# Editing a minibinder against a Terriglobus 3-keto-disaccharide hydrolase domain-containing protein

The surface that the binder covers combines an exposed β-strand edge, a group of aromatic and aliphatic side chains, and several loops bearing charged residues. It belongs to a 3-keto-disaccharide hydrolase domain-containing protein from Terriglobus, and the binder is a 75-residue miniprotein built largely of strands. All structures here are modelled, so every effect on binding is a prediction rather than a measurement.

Target sequence: MFCKNRITFALTAALLATSAAAVAQAPPAAAAPNPLQAGFQRIGTPPPMNNFADNTGFTPLFDGTLKGFSYDPALWNIQDGAIHLTATCEKPTGTVYAVSTAGEFGDFVLKYEMKGTGNINGGMQFRSYITSDSNVTGGPKMVPAPRPAAPPRPAAAGAAAPRAPRPAACATPGTAPSKESQAKYDMAGPQADFDQANHYSGMFYEQSGRAVIATPGYSMYADATGSWAMAQIADKATHDSWFHKDDWNQFVVVALGHSVSIYMNGHLVTQIVDIDPKYFRAAGKIGVESESFGDLWVRNISIKKL

Starting binder sequence: EEGFKRVRVVYEDGRLTVTARDDDGDDTEVTLPVDDDNPLVIVDITDNPDDNTSTVVLEDRDGNETTVIFRRRRR

Predicted complex (target, then binder):
Amino acid sequence: MFCKNRITFALTAALLATSAAAVAQAPPAAAAPNPLQAGFQRIGTPPPMNNFADNTGFTPLFDGTLKGFSYDPALWNIQDGAIHLTATCEKPTGTVYAVSTAGEFGDFVLKYEMKGTGNINGGMQFRSYITSDSNVTGGPKMVPAPRPAAPPRPAAAGAAAPRAPRPAACATPGTAPSKESQAKYDMAGPQADFDQANHYSGMFYEQSGRAVIATPGYSMYADATGSWAMAQIADKATHDSWFHKDDWNQFVVVALGHSVSIYMNGHLVTQIVDIDPKYFRAAGKIGVESESFGDLWVRNISIKKL
Amino acid sequence: EEGFKRVRVVYEDGRLTVTARDDDGDDTEVTLPVDDDNPLVIVDITDNPDDNTSTVVLEDRDGNETTVIFRRRRR
């Protein structure tokens, strides 16, 4: 007995690699006809975008120096013509940012290149804000979603296999930035993610908000209830084939109203339509993010307003 | 063809909720613990009409898979 109208059960997500199966909730009203009821489908991989070198209408946000950024000089420098950060197990970091001082952007095409080593996790904030600002514009501040009440049968609901522990990377967890550093540089809002293992590269992550709202390889639709998978753009093997390990990866973020598309090395990785009024930001700041350990390099940051 | 029409994900405060919505608009949910610094991402969604199920496969940054299976009542 499971899932048909109430709940699914132990048996349901029972399987370890395989998750598993409940209640008398008021039934939802019959859904209005809309394209979201068409079901999930695999739509195939679009051909690559071949226009990264076209700078028509683009304004540089990076000039080879950190002059156009607000940043903690204990963390960020210039190396080999790129914005650079090194984190080690002796000096690990949590999430840290270098904030562009170029202002706020709404609709745009944003281009940049990222390269990493080690276990670095980074990204590019867009439509974002500095968390300590008293006058946040461009959209709502991020409010962590309240913890939901435990479901009646959480264990029954797909007893997921225990995950293997992550390989030990550092004995000491990342240290939060000082209060002064946080007050100046800490950001919240949308991010196009990058990580050296390519598990997250090109995903839409909402820092201090909804977290992963568009997973790599998927077209997503976010409303007040959550993020719905609409179509698969690429499977994992395809997404892995696009990544340049230990080398430069070219990113393009296209933001047009409620629609955002994220490209890596010319390939569409993630697309989202976001209509959640509690979280959607129409405009905001640009910034570079880093966490974990290894090196991060970022260069050739430019933006075209639409 | 009958099956779950949509898969939804919600991350909040160390938990991931995966929801499948069936042809009748009924939701079934699974909630998983997640580490804030190691979120799970969807790597596959498959409908299995012969078994009346839908399968969602998720991975963490280390490649460890978690599989969620949603079963529907037969019509």

In the starting complex, binder strand 1 pairs with the target backbone: K5, V7 and V9 hydrogen-bond to target F40, A229 and S227, respectively. Binder P39 and the strand 4 residues V41, I42 and I45 cover a patch that includes target Y200, V212, Y218 and F40, while acidic binder side chains form salt bridges with target arginines and a lysine. Each mutant is compared with the parent, meaning the best design up to that point.

## F4I and V9N

With F4I in the N-terminal loop and V9N in strand 1, predicted affinity falls sharply. F4 has no steady target contact, and I4 only grazes target F40. N9 keeps the backbone hydrogen bond to target S227, but the binder shifts and its D13 loses a salt bridge to target R147. Asparagine favors strands less than valine does and may unsettle this one, although F4I could also be responsible. Neither edit is kept.

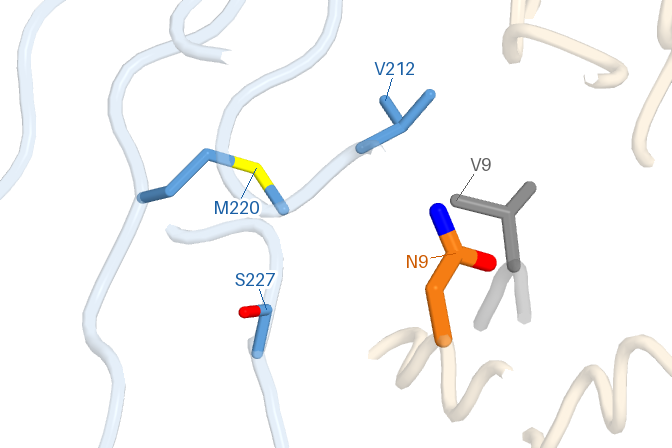
V9N beside target V212, M220 and S227, with the old side chain gray, the new one orange and target residues blue. Throughout, dashed lines are the polar contacts of just the one model drawn; some don't hold up in repeat predictions, and the text doesn't count them.

## R6L and V9L

The modelled interface improves when strand 1 receives R6L and V9L. R6 hydrogen-bonds to the backbone of target P35 and L36 and lies against L36, Q37, W228 and M230. L6 gives up those bonds and nestles among target L36, G39, W228 and M230, a largely nonpolar site that plausibly suits leucine better than a charged group. L9 retains the backbone bond to target S227, and in the shifted pose binder I69 pairs with target G158. The edits cannot be credited separately, and this mutant becomes the parent.

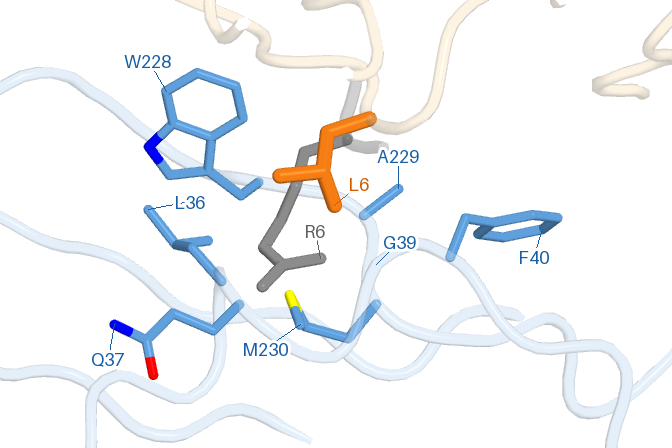
R6L among target L36, G39, W228 and M230.

## T66L and V68W

T66L and V68W, both in strand 6, greatly reduce predicted binding. In the parent, T66 brushes target A160, A161 and R163, and V68 brushes A160. Larger side chains might crowd this target loop, but the mutant cannot be placed reliably, so no new contacts can confirm that. The parent is retained.

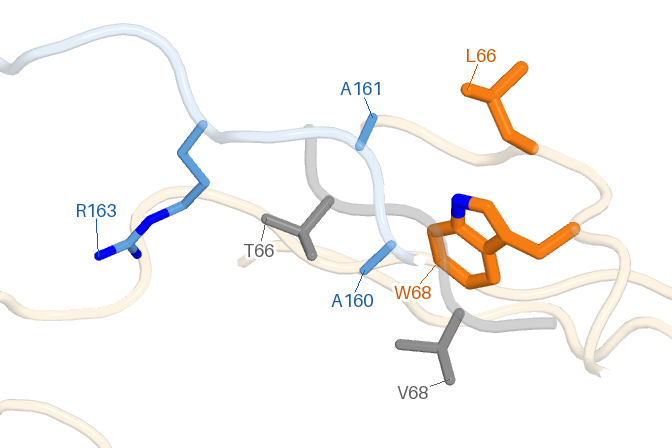
T66L and V68W laid onto the parent's pose, near target A160, A161 and R163.

## Y11L and I69V

Predicted affinity decreases steeply with Y11L in strand 1 and I69V in strand 6. Y11 rests against target A211 and V212, whereas L11 scarcely reaches A211. Position 69 exchanges its backbone bond to target G158 for contact with target L16, and the shifted binder loses the hydrogen bond from R8 to target T225. Losing the ring's packing with nothing in its place is one plausible cause. Both edits are discarded.

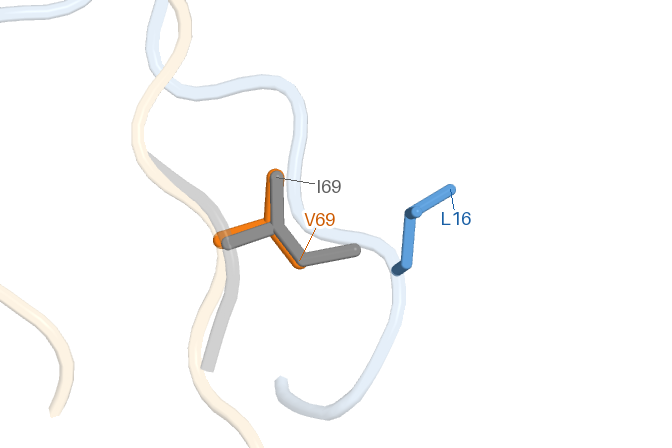
I69V near target L16, with the parent laid onto the new pose.

## Y11L and P33I

When Y11L is paired with P33I in strand 3, the modelled interface deteriorates markedly. L11 again keeps only a glancing contact with target A211, and I33 loses proline's light touch on target R163. The pose moves, breaking the hydrogen bonds from binder R8 to target T225 and from binder N38 to target Y200. Two similar losses cast suspicion on the shared Y11L, though neither isolates it. The parent stands.

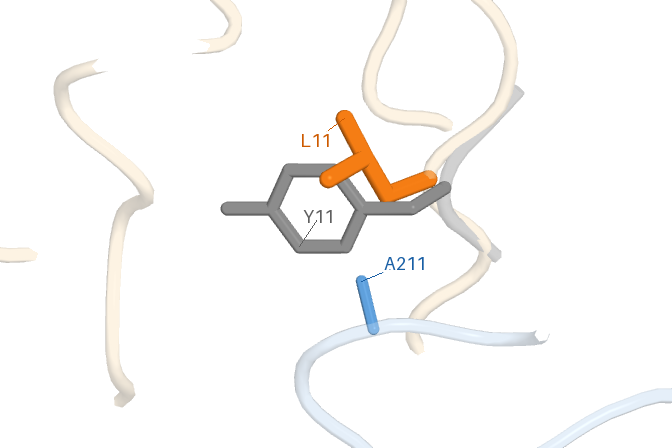
Y11L beside target A211, with the parent laid onto the new pose.

## R8S and Y11N

Predicted binding is essentially unchanged by R8S and Y11N in strand 1. R8 hydrogen-bonds to target T225 and lies along T225, G226 and W228, of which S8 reaches only W228. N11 stays against target A211 and adds a hydrogen bond to the backbone of V212 as the pose shifts. That bond, which a leucine side chain cannot make, may compensate for the missing ring. The edits are not carried forward.

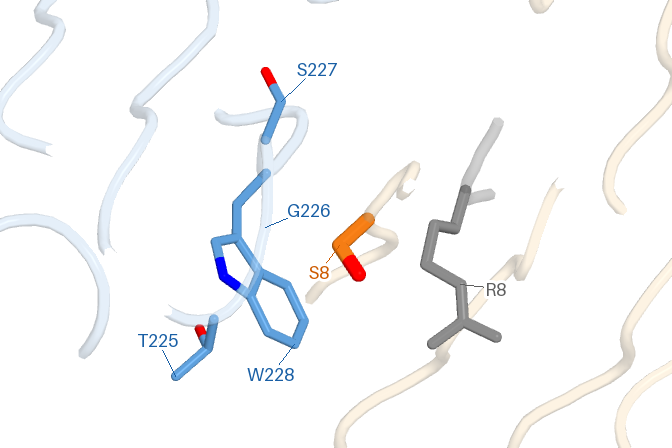
R8S alongside target T225, G226, S227 and W228.

## Y11I and D47Y

Y11I, together with D47Y in strand 4, brings a large fall in predicted affinity. The mutant removes the tyrosine that covers target A211 and V212, along with an aspartate that has no steady target contact. No dependable pose emerges, so the new contacts are unknown. Like leucine, isoleucine offers neither a ring nor a hydrogen-bonding side chain at position 11, but D47Y may contribute too. The parent is kept.

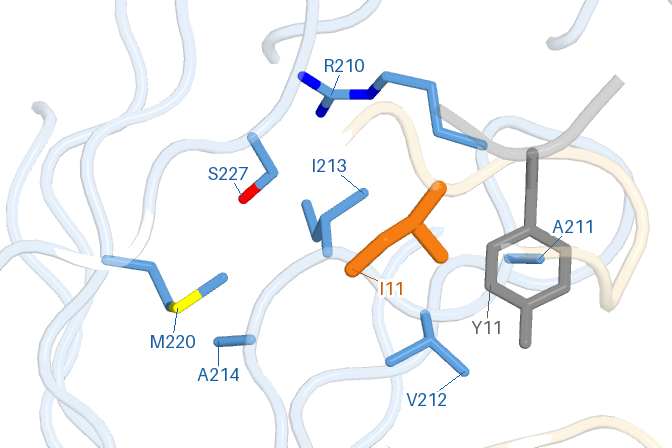
Y11I laid onto the parent's pose, near target A211, V212, M220 and S227.

## R8K and P33D

With R8K and P33D, predicted affinity stays about level. K8 follows much the same path as arginine, running along target T225 to W228 and hydrogen-bonding to the backbone of T225, as seems reasonable for another long, basic side chain. D33, like proline, only skims target R163 and forms no salt bridge despite its complementary charge. Neither edit is adopted.

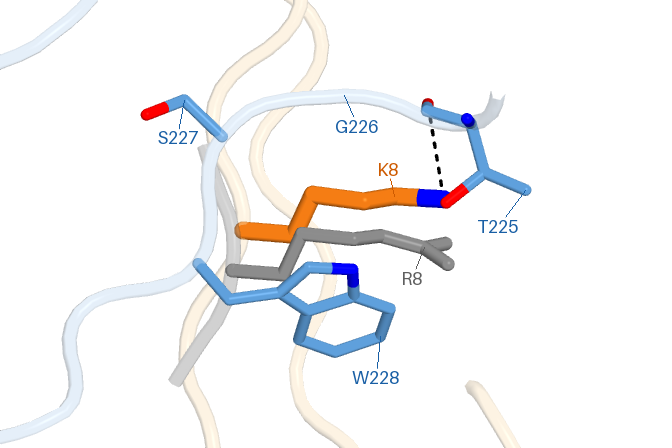
R8K against target T225, G226, S227 and W228.

## R15N and P39V

R15N in strand 2 and P39V in the loop before strand 4 leave predicted binding much as it was. N15 loses arginine's faint contacts with target P148 and P151. V39 preserves proline's backbone hydrogen bond to target Y200 and its packing against Y200 and V212, and also reaches Y205. The pose shifts and binder N38 and I69 lose their hydrogen bonds to the target, perhaps offsetting that gain. The parent remains in place.

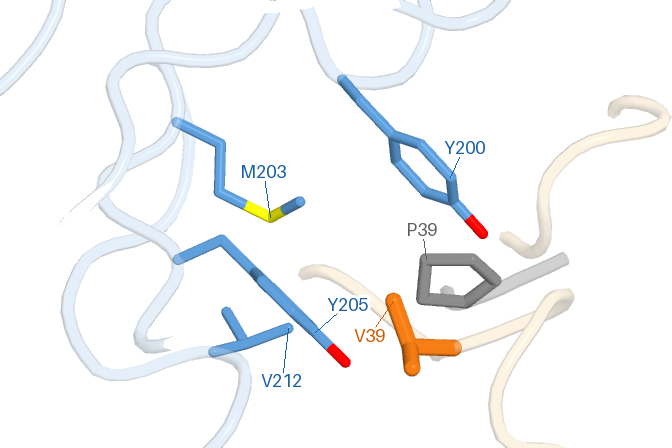
P39V among target Y200, M203, Y205 and V212.

## D23E and D47F

Predicted affinity rises with the loop edit D23E and the strand 4 edit D47F. Neither aspartate contacts the target steadily, nor does E23, but F47 settles against target F40, which binder I45 also touches. Extending this nonpolar cluster is the likeliest explanation, even though binder I69 loses its backbone bond to target G158. If so, the earlier loss with D47Y may reflect its partner Y11I or the extra hydroxyl. D47F is not tested alone, and both edits pass into the new parent.

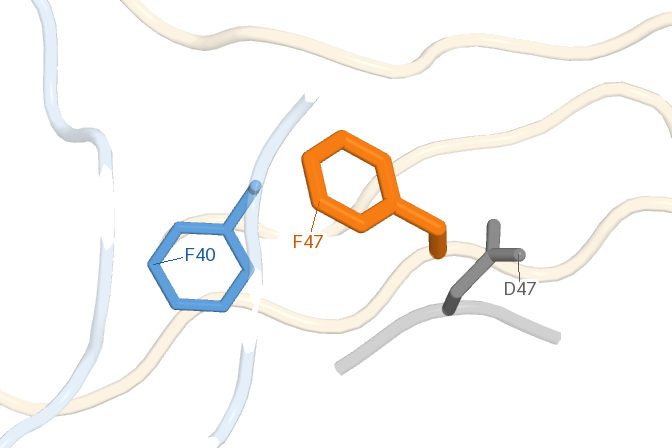
D47F next to target F40.

## N38K and E59I

The loop edit N38K and the strand 5 edit E59I strongly reduce predicted binding. In the parent, E59 lies against target H199, hydrogen-bonds to it and forms a salt bridge with target K236, while N38 lightly touches target Y200. Neither K38 nor I59 holds a steady contact, and the binder shifts. Isoleucine cannot reproduce the carboxylate's polar interactions, which probably explains some of the loss. The mutant is set aside.

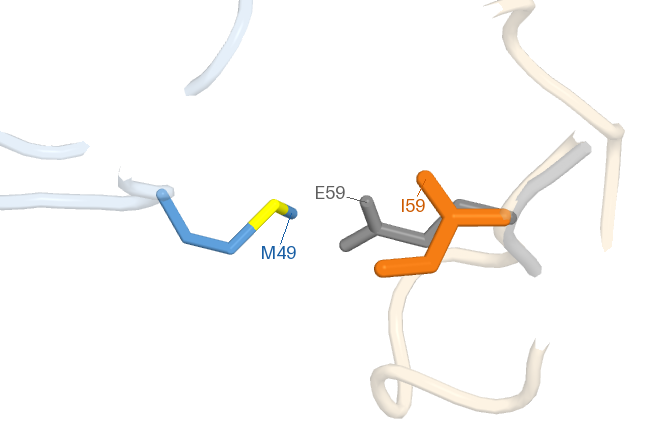
E59I with target M49, the parent laid onto the new pose.

## R8K and V43K

Combining R8K with V43K in strand 4 makes little difference to predicted affinity. K8 still lies along target T225, G226 and W228, this time without the hydrogen bond. K43 contacts target K236 as valine does, and the flexibility of the two lysines may keep their like charges apart. The parent is unchanged.

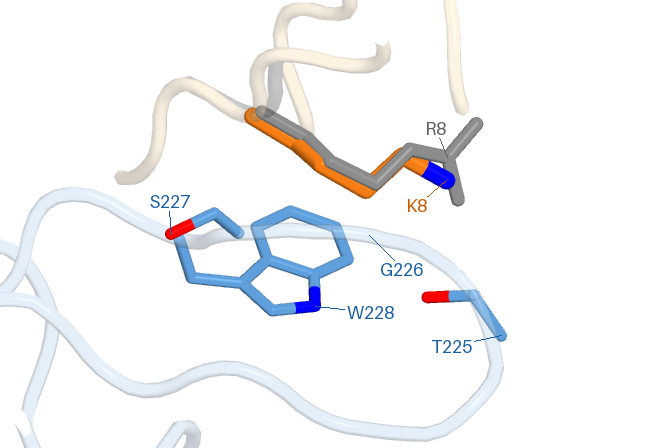
R8K beside the target segment from T225 to W228.

## V10K and D37N

The modelled interface holds steady with V10K in strand 1 and D37N in a loop. V10 grazes target T225 and G226, while the longer K10 makes fuller contact with T225. N37 removes a negative charge close to target E291 and keeps only marginal contact with it. Both changes look favorable, so the contacts do not explain the absence of a gain. Neither is retained.

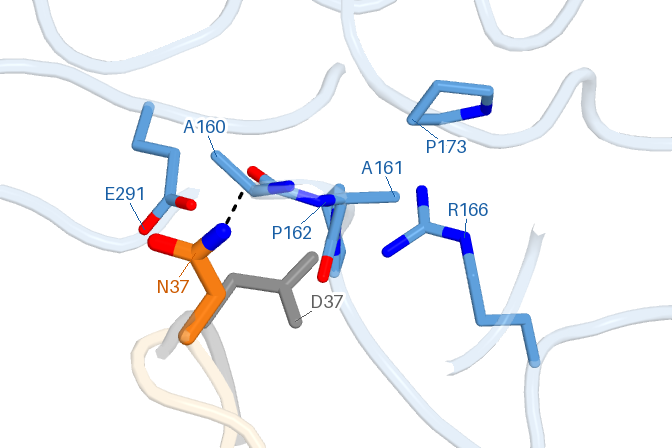
D37N near target P162, R166, P173 and E291.

## E59S and F70A

A large decrease in predicted affinity follows E59S and the strand 6 edit F70A. The binder adopts a different pose, in which S59 only brushes target H199 and Y200, without glutamate's hydrogen bond to H199 or salt bridge to K236. This again suggests a need for the glutamate. Position 70 has no steady target contact before or after, although removing its ring could disturb the binder's own fold. The parent is kept.

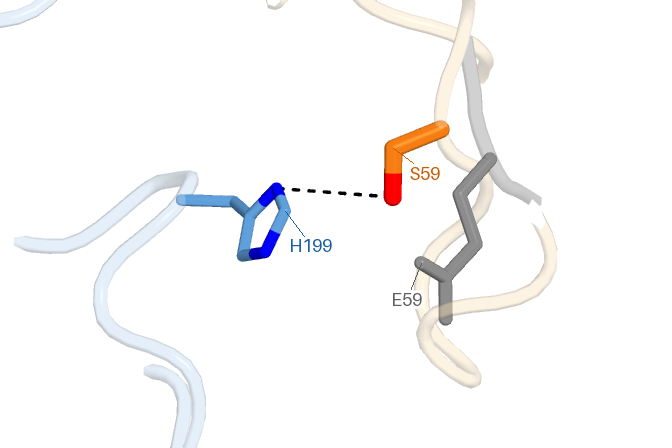
E59S near target H199, with the parent laid onto the new pose.

## D44W and V68F

Predicted binding is greatly reduced by D44W in strand 4 and V68F in strand 6. D44 forms a salt bridge with target R42 that tryptophan cannot make, while V68 has no steady target contact in this parent. The mutant's placement is too uncertain for contacts to be assigned. Either the lost charge or the added bulk could be responsible, and both edits are dropped.

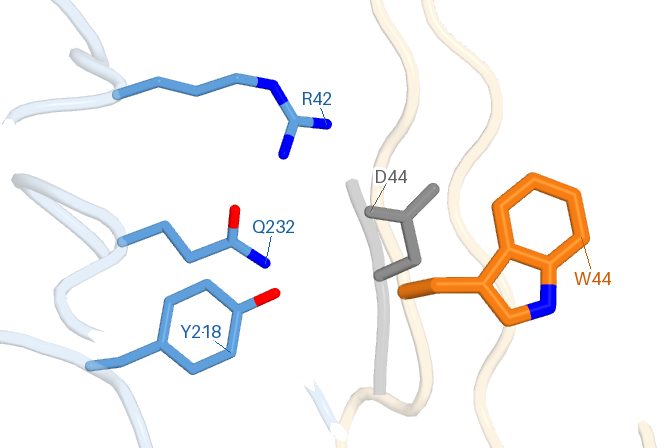
D44W laid onto the parent's pose, near target R42, Y218 and Q232.

## K5V and V41I

With K5V in strand 1 and V41I in strand 4, predicted affinity is about the same. V5 loses lysine's hydrogen bond to the backbone of target Q37 but keeps the main-chain pairing with F40, suggesting that the side-chain bond is dispensable. I41 remains against target Y200 and P216 and trades V212 for H199, so the site appears to accommodate either branched residue. The parent stays.

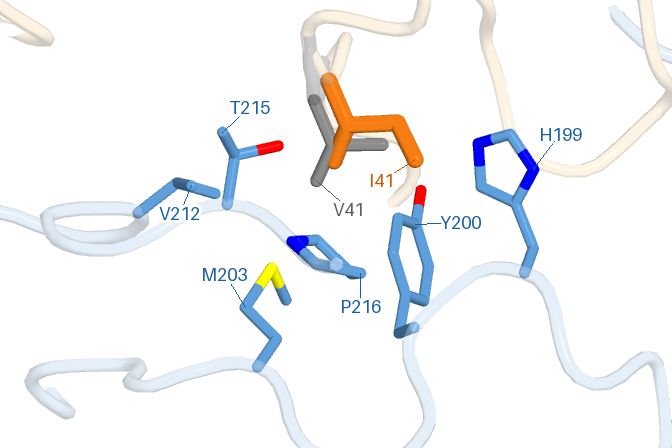
V41I among target H199, Y200, V212 and P216.

## The design carrying R6L, V9L, D23E and D47F

The best design overall carries R6L, V9L, D23E and D47F. Its predicted affinity is far higher than that of the starting binder, and its interface is modelled with confidence.

Final binder sequence: EEGFKLVRLVYEDGRLTVTARDEDGDDTEVTLPVDDDNPLVIVDITFNPDDNTSTVVLEDRDGNETTVIFRRRRR

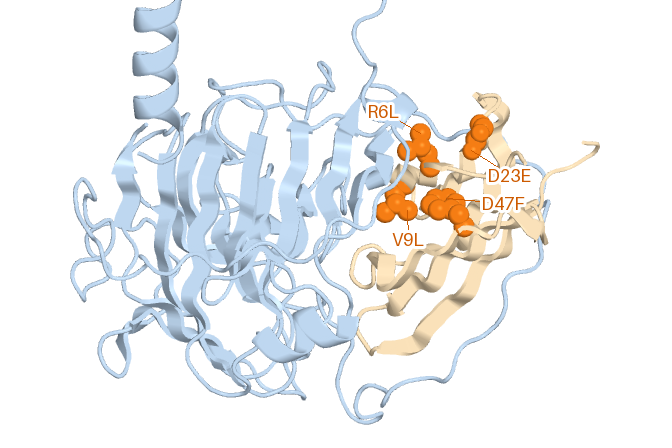
The whole final complex, with the target pale blue, the binder pale orange and the side chains of R6L, V9L, D23E and D47F as orange spheres.

## What the target wants from a binder

The predictions favor a first strand that pairs through positions 5, 7 and 9 with the backbone of target F40, A229 and S227, supported by nonpolar packing. Binder L6 sits against target L36, W228 and M230, and binder F47 joins I45 on target F40, although each arrived with a second edit. Over target Y200, compact nonpolar binder residues fit: proline or valine at 39, and valine or isoleucine at 41.

They also favor keeping binder E59 opposite target H199 and K236 and, less certainly, binder D44 opposite target R42. Binder position 11 appears to need either tyrosine's packing or a substitute such as asparagine's hydrogen bond, whereas position 8 tolerates arginine, lysine or serine.

The changes to avoid in the binder, all inferred from paired edits, are asparagine in place of valine or leucine at 9, leucine or isoleucine at 11, large aromatic residues at 68, and removal of the carboxylates at 44 and 59.